Biochemist: The target is a DUF4143 domain-containing protein from the Terrabacteria group.

Target sequence: MPYKFYFTDIGLRNARLNFRQIEENHLMEDIIFNELIARNYLVDVGVVEINELNKTNTYSKKQHEIDFVASMGNKKIYIQSCYSMPTNEKIIQEIKPLINTQDFFKKIIIVNDDIKSKIDEYGIITISIKEFLLNKDII

Starting minibinder: HLSPRESKRERFRRLREGPAAEIVSSLLAQLAFLEPSFFSNGAKSGQSLPQTLKDFAAVAARYEARIARVLQ

Predicted complex (target, then binder):
Amino acid sequence: MPYKFYFTDIGLRNARLNFRQIEENHLMEDIIFNELIARNYLVDVGVVEINELNKTNTYSKKQHEIDFVASMGNKKIYIQSCYSMPTNEKIIQEIKPLINTQDFFKKIIIVNDDIKSKIDEYGIITISIKEFLLNKDII
Amino acid sequence: HLSPRESKRERFRRLREGPAAEIVSSLLAQLAFLEPSFFSNGAKSGQSLPQTLKDFAAVAARYEARIARVLQ
Repeated sequence: MPYKFYFTDIGLRNARLNFRQIEENHLMEDIIFNELIARNYLVDVGVVEINELNKTNTYSKKQHEIDFVASMGNKKIYIQSCYSMPTNEKIIQEIKPLINTQDFFKKIIIVNDDIKSKIDEYGIITISIKEFLLNKDII
Repeated sequence: HLSPRESKRERFRRLREGPAAEIVSSLLAQLAFLEPSFFSNGAKSGQSLPQTLKDFAAVAARYEARIARVLQ
């Protein structure tokens, strides 16, 4: 069972930082999924096609994933999970599919860091997983 | 551990249809994210143990019906 393995490793006190972080990324995604289901959302993976310029100066369509698309009736929310607060390069990768959905549904980035919630110029909300878990009003 | 080839849709299916033990493991894992110092010696704590348990209980209540259904 995947969660049994993760709890055992947590007890080892961060002995293997990179391995631990990869495990916690997937655990975090699983926690978010289960919470969305518990809130009665239908949950799927999002895919967005973006036309991108290659190194050879030709355009190609590239598929980008959105970690979670949560829907309930006419309500739809796009969610990315990111274990650590993103660097500038990583933030661009996370927001790129979110700004290319060609709609105005709510868009959220959930991070592990204990931060105050914030909203960027695209209307994308960044919150901690703790805030997501404890504050049902955000979604 | 991770399967590098498992699609996210396959993982969502497994989580959706999985046994109660996987749901319980996910709930227990939430403690690590609600209060990391609870499981990590030397980590700086943001809140007390009673408050952490209260936060966990508030989240866990949402899973009660799902767990009961799977255990039947």

Structural biologist: All the structures and outcomes here are computed rather than measured, so real binding may differ.

Biochemist: What is the verdict on changing the binder's serine 25 to valine: tighter, looser or the same?

Structural biologist: About the same, by prediction, so the starting design remains the incumbent, our best so far. Neither side chain makes steady contact with the target. Elsewhere, binder Arg62 stops resting against target Lys136, at no apparent cost.

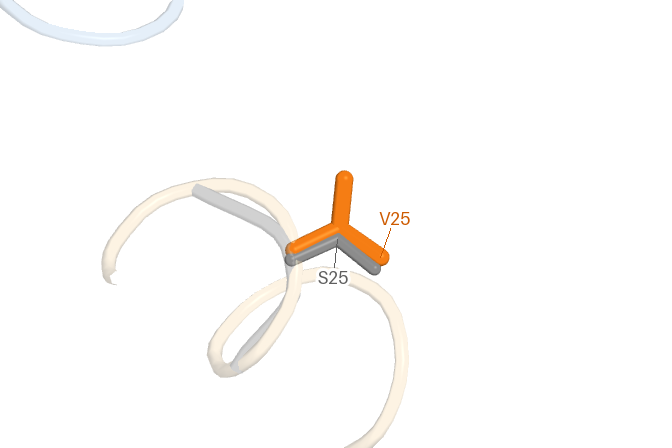
Serine 25 to valine, with the old side chain gray and the new one orange; target residues, otherwise blue, are too distant to draw. The close-ups each come from a single predicted structure, whose polar contacts are dashed; the description keeps to bonds found in a majority of the models.

Biochemist: Does phenylalanine 12 to valine make a better binder than the incumbent?

Structural biologist: No, it is predicted to be poorer. Phe12, in the binder's first helix, nestles among target Phe33, Val43, Asp44, Val45 and Phe68. With valine, the binder cannot be placed reliably. Valine is also hydrophobic, but probably too short to fill this largely nonpolar patch.

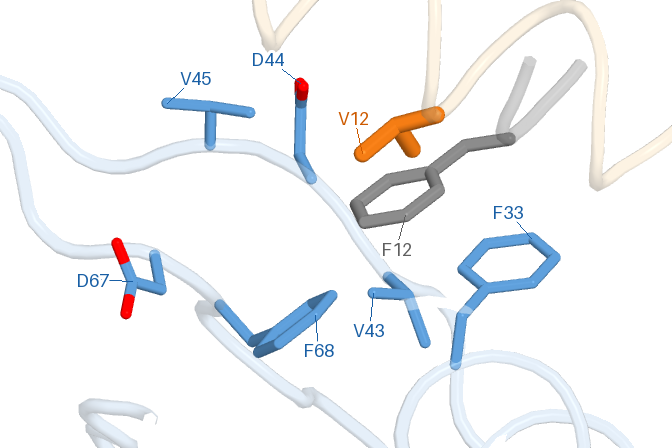
Phenylalanine 12 to valine, beside target Phe33, Val43, Val45 and Phe68.

Biochemist: What does glutamate 17 to aspartate, with serine 25 to alanine, do to the strength of the complex?

Structural biologist: It strengthens the modelled complex, and this mutant becomes the incumbent. Neither position touches the target steadily, before or after, so the contacts don't explain the gain. Alanine may stabilize the second helix, but neither substitution can take the credit alone.

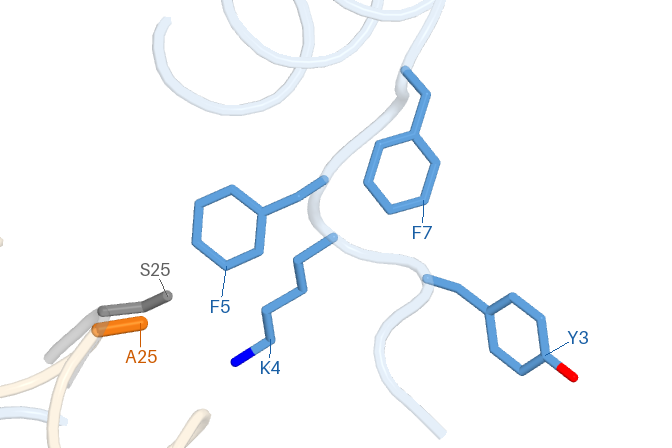
Serine 25 to alanine, with target Tyr3, Lys4, Phe5 and Phe7.

Biochemist: Does the mutant with serine 26 to tyrosine and glutamine 30 to arginine bind less well?

Structural biologist: Yes, it is expected to bind less well. In the binder's second helix, Ser26 hydrogen-bonds to target Asn34, while Gln30 lies against target Ile31 and Leu133. The mutant has no dependable docking arrangement. Tyrosine may crowd the interface, or arginine may bring charge into a nonpolar spot.

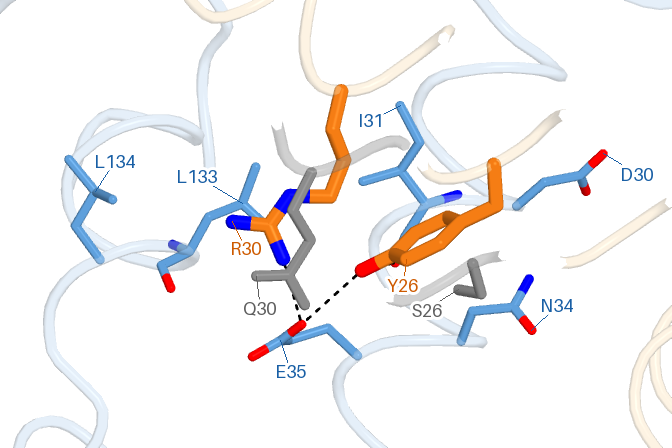
Serine 26 to tyrosine and glutamine 30 to arginine, near target Ile31, Asn34 and Leu133.

Biochemist: Give me a verdict on phenylalanine 33 to isoleucine plus arginine 66 to histidine.

Structural biologist: Much looser, in the prediction. The binder's Phe33 reaches from the second helix to target Leu27, Met28, Ile31, Tyr83, Asn112 and Ile129. Its Arg66, in the third helix, hydrogen-bonds to target Asn34 and leans on Ile37. Where the mutant sits is uncertain. Both replacements are smaller and may fall short of those partners, but their effects can't be separated.

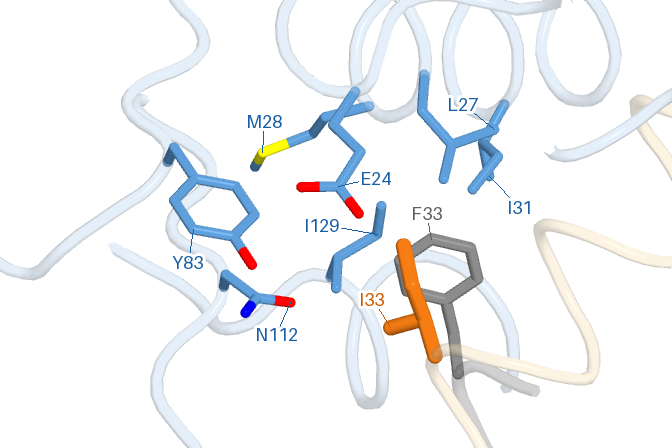
Phenylalanine 33 to isoleucine, among target Leu27, Met28, Ile31, Tyr83 and Ile129.

Biochemist: Is the version with leucine 34 to arginine and glutamine 47 to lysine a better binder?

Structural biologist: No, it is computed to be poorer, and its placement is unresolved. In the incumbent, Leu34 on the second helix meets target Leu134, and Gln47 in a loop just grazes target Lys130. Arginine probably suits that hydrophobic surface badly, and the new lysine could be repelled by the target's.

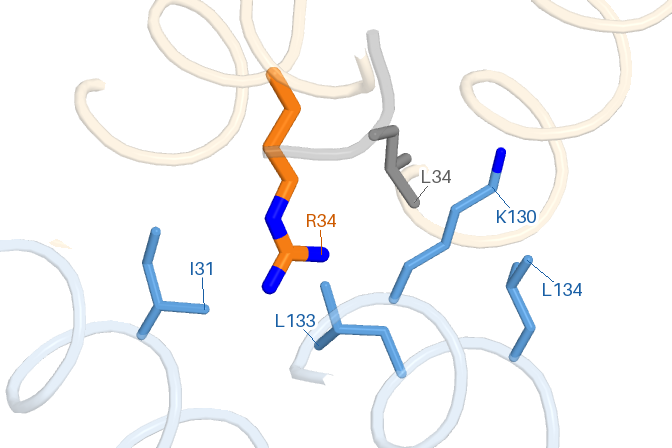
Leucine 34 to arginine, overlaid on the incumbent's pose near target Ile31, Lys130, Leu133 and Leu134.

Biochemist: How does glutamate 22 to arginine affect the strength of the complex?

Structural biologist: It weakens the predicted complex. Neither residue at this second-helix position holds a steady target contact, although binder Phe33 loses touch with target Tyr83. The charge reversal might act at a distance, but the contacts offer no clear cause.

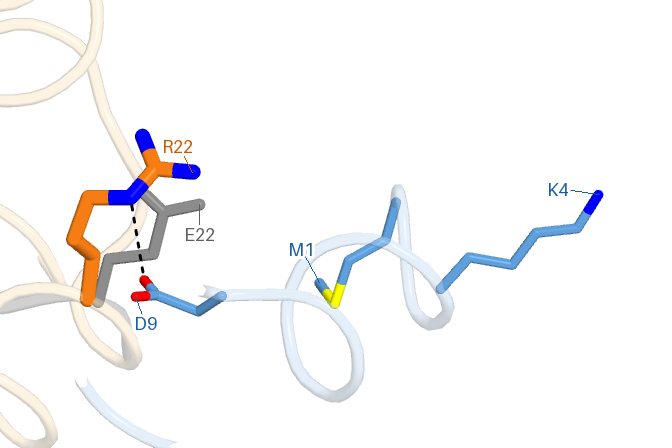
Glutamate 22 to arginine, with target Met1, Lys4 and Asp9.

Biochemist: Does the tyrosine 63 to glutamate mutant bind less well than the incumbent?

Structural biologist: Yes, far less well, as modelled. Tyr63, in the binder's third helix, lies against target Asn34, Glu35 and Ala38 and hydrogen-bonds to Glu35. No convincing complex emerges with glutamate. Losing the ring and setting one negative charge beside another probably both hurt.

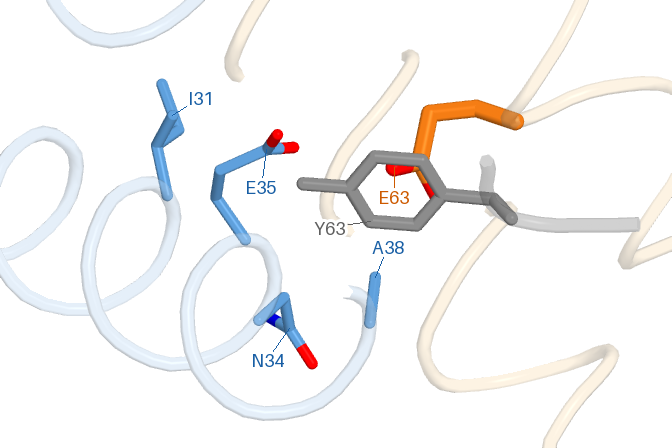
Tyrosine 63 to glutamate, beside target Ile31, Asn34, Glu35 and Ala38.

Biochemist: Leucine 15 to aspartate: tighter, looser or the same?

Structural biologist: Predicted binding is much looser. Leu15, on the binder's first helix, rests on target Asp30 and Phe33, whereas the mutant finds no well-defined position. Aspartate likely gives up hydrophobic contact with the ring while repelling the target's own aspartate.

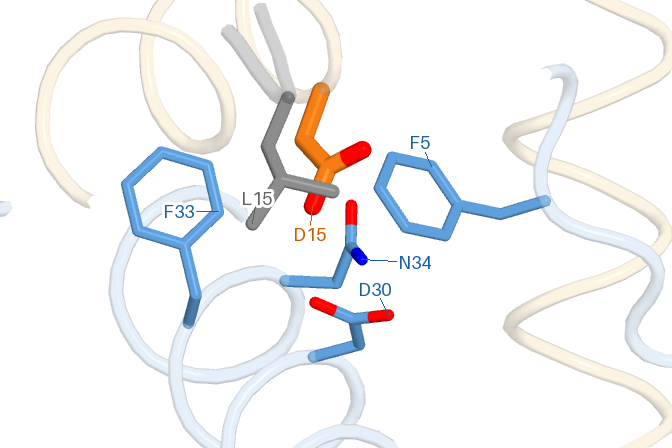
Leucine 15 to aspartate, near target Phe5, Asp30, Phe33 and Asn34.

Biochemist: Is the binder better with glutamine 30 to arginine and leucine 34 to glutamate?

Structural biologist: No, it is expected to be far poorer. The original pair covers target Ile31, Leu133 and Leu134, and the mutant cannot be docked with confidence. Together with the earlier arginine mutants, this suggests that the patch disfavors charge, though none of these substitutions appears alone.

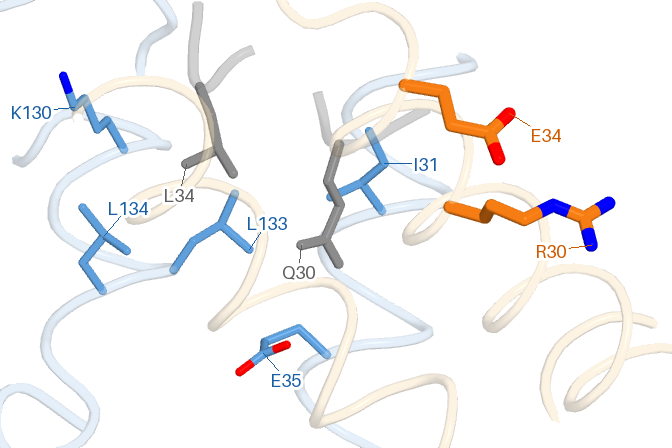
Glutamine 30 to arginine and leucine 34 to glutamate, overlaid on the incumbent's pose near target Ile31, Leu133 and Leu134.

Biochemist: What do serine 26 to valine and leucine 34 to phenylalanine do to the complex?

Structural biologist: Nothing notable to its predicted strength, so the incumbent stays. Binder position 26 gives up its hydrogen bond to target Asn34 and only brushes the surface. Position 34 trades target Leu134 for Ile31 and Leu133. The binder shifts, and its Gln30 now hydrogen-bonds to target Asn34, perhaps compensating. A larger hydrophobe at 34 seems tolerable, at least in this pairing.

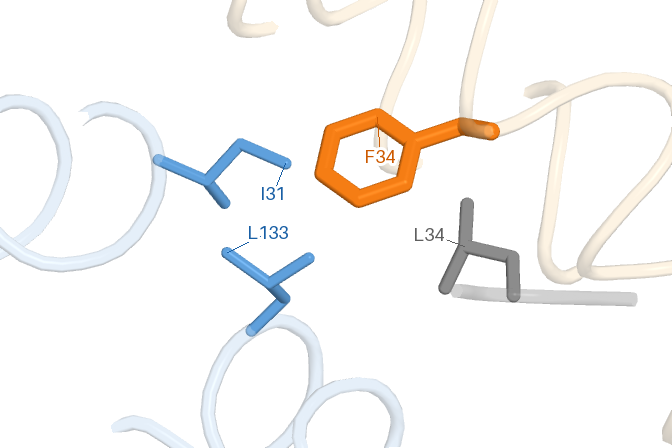
Leucine 34 to phenylalanine, with the old binder overlaid on the new pose beside target Ile31 and Leu133.

Biochemist: With leucine 34 to glycine and tyrosine 63 to lysine, does it bind less well?

Structural biologist: Yes, far less well in the prediction, with no trustworthy bound arrangement. Glycine removes the side chain that meets target Leu134 and may loosen the helix. Lysine could in principle pair with target Glu35, but lacks the ring that also covers Asn34 and Ala38. Either substitution could be responsible.

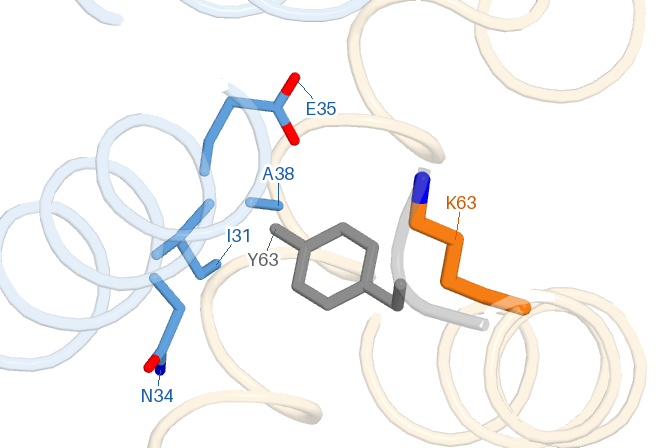
Tyrosine 63 to lysine, overlaid on the incumbent's pose near target Ile31, Asn34, Glu35 and Ala38.

Biochemist: And your verdict on tyrosine 63 to tryptophan?

Structural biologist: Tighter, as computed, making it the new incumbent. Tryptophan still touches target Asn34 and Glu35, keeps a hydrogen bond to Glu35, and reaches Ile31 instead of Ala38. Its larger ring probably covers this partly nonpolar helix better. The binder also shifts: its Gln30 replaces its Ser26 in hydrogen-bonding to target Asn34, and its Arg16 loses a hydrogen bond to the backbone of target Val43.

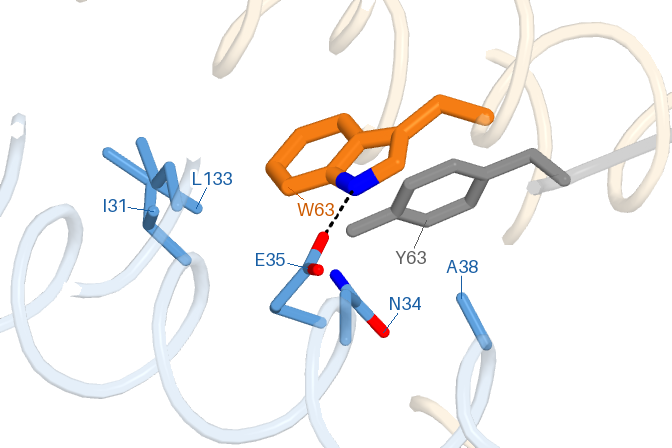
Tyrosine 63 to tryptophan, among target Ile31, Asn34, Glu35, Ala38 and Leu133.

Biochemist: Does alanine 25 to isoleucine, with tryptophan 63 to tyrosine, give a better binder?

Structural biologist: No, a far poorer one by prediction. Tyrosine leaves target Ile31 for Ala38, and binder Gln30 loses its hydrogen bond to target Asn34 as the binder moves. Undoing the tryptophan plausibly explains part of the drop. Binder position 25 still has no steady contact, so any added cost there is unexplained.

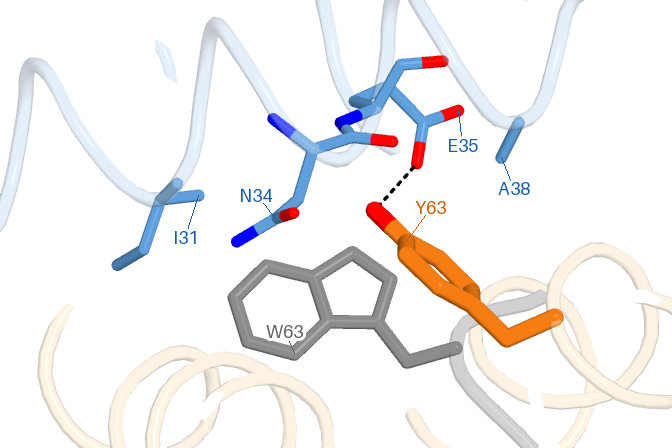
Tryptophan 63 to tyrosine, with the old binder overlaid on the new pose near target Ile31, Asn34, Glu35 and Ala38.

Biochemist: What happens to the complex with leucine 2 to proline and tryptophan 63 to tyrosine?

Structural biologist: It is predicted to weaken. Binder position 2, in the opening loop, has no lasting target contact either way. Tyrosine again gives up target Ile31, and the same contacts change elsewhere. That repetition points to position 63 as the likely cause.

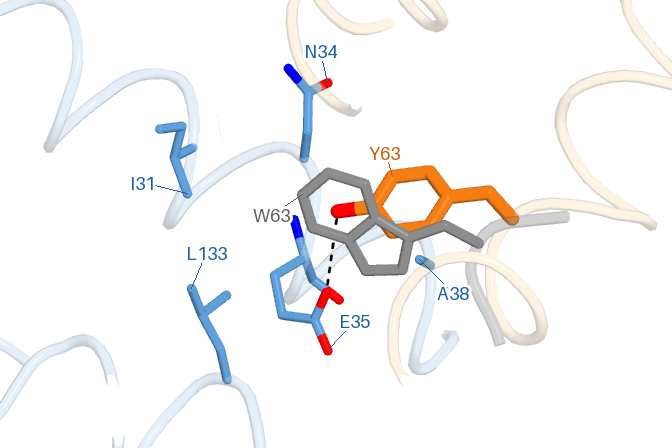
Tryptophan 63 to tyrosine, beside target Ile31, Asn34, Glu35, Ala38 and Leu133.

Biochemist: Does the mutant with alanine 57 to glycine and arginine 62 to alanine bind less well?

Structural biologist: No, it is expected to bind far better, and it becomes the incumbent. Both positions lie in the third helix. Binder Arg62 forms a salt bridge with target Glu35 and a hydrogen bond to the backbone of Leu133, but sits near the target's positive Arg39 and Lys136. Alanine makes no steady contact, nor does either residue at 57. Meanwhile, binder Trp63 loses its hydrogen bond to target Glu35 and gains contact with Leu133, and binder Phe33 picks up target Met28. Relieved repulsion and better packing may outweigh the lost bonds, though the glycine could also contribute.

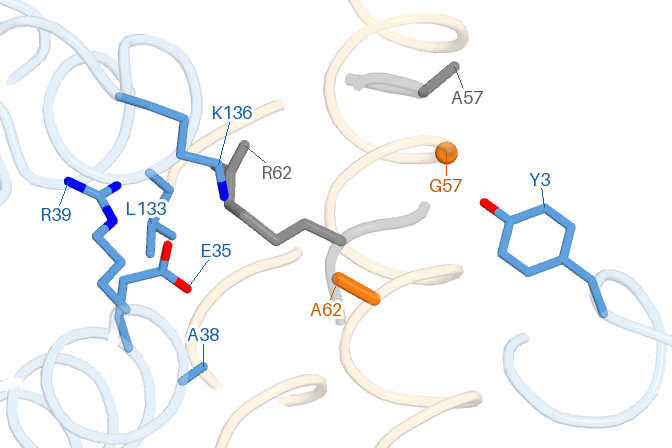
Arginine 62 to alanine and alanine 57 to glycine, with target Glu35, Arg39, Leu133 and Lys136.

Biochemist: Phenylalanine 38 to tryptophan: tighter, looser or unchanged?

Structural biologist: Much looser, as modelled. Phe38, in the binder's second helix, lies against target Lys130, whereas tryptophan meets target Phe7. Binder Ser37 and Asn41 both lose hydrogen bonds to target Asn112, so the bulkier ring may be disturbing how this end of the helix sits.

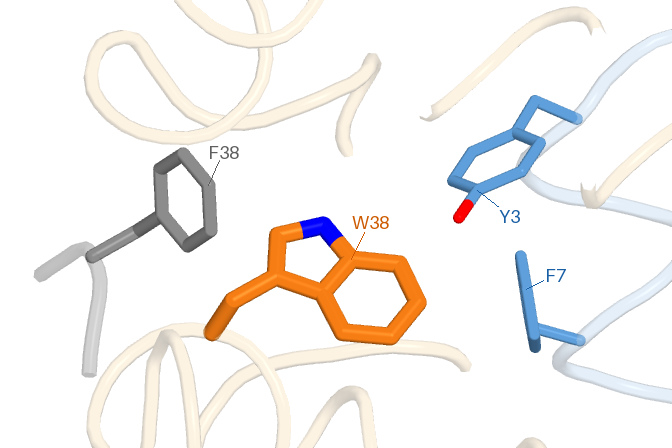
Phenylalanine 38 to tryptophan, with the old binder overlaid on the new pose beside target Tyr3 and Phe7.

Biochemist: Is the asparagine 41 to tyrosine version better than the incumbent?

Structural biologist: No, they are predicted to be on par, and the incumbent stands. Asn41, further along the same binder helix, hydrogen-bonds to the backbone of target Asn112. Tyrosine instead rests against target Asn112 and Asp114, while binder Ser45 loses its packing against Asp114. It looks like an even exchange.

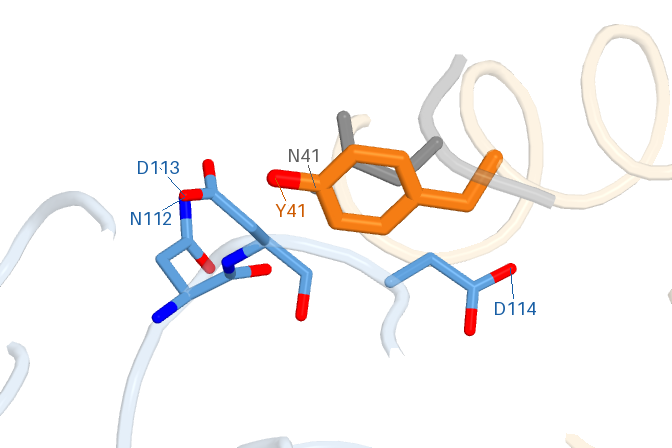
Asparagine 41 to tyrosine, near target Asn112, Asp113 and Asp114.

Biochemist: Which design is best overall?

Structural biologist: The one carrying glutamate 17 to aspartate, serine 25 to alanine, alanine 57 to glycine, arginine 62 to alanine and tyrosine 63 to tryptophan. It is predicted to bind far better than the start, with a confidently modelled interface.

Its sequence: HLSPRESKRERFRRLRDGPAAEIVASLLAQLAFLEPSFFSNGAKSGQSLPQTLKDFGAVAAAWEARIARVLQ

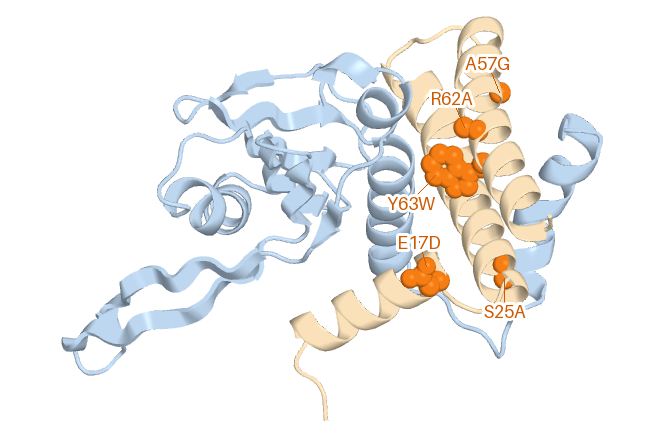
The whole final complex, with the target pale blue, the binder pale orange and side chains that differ from the start as orange spheres.

Biochemist: So what does this target want from a binder?

Structural biologist: The predictions favor hydrophobic anchors bordered by matching polar groups. On the binder's first helix, that means an aromatic ring at 12 and a nonpolar side chain at 15, both against target Phe33. Around them, binder Arg5, Lys8, Arg9 and Arg11 form salt bridges with the target's acidic residues, though no mutant probes their importance.

On the second helix, they favor keeping Gln30, Phe33 and a hydrophobe at 34 over the surface around target Ile31, with phenylalanine rather than tryptophan at 38. On the third, they favor tryptophan at 63, reaching target Ile31 and Leu133, and probably a small neutral residue at 62. The evidence at 30, 33, 34 and 62 comes from paired substitutions, so it is less certain.

They argue against shrinking the anchors, putting acids at 15 or 63, or placing arginine at 22. More tentatively, they disfavor charge at 30 and 34, and positive charge beside target Arg39 and Lys136.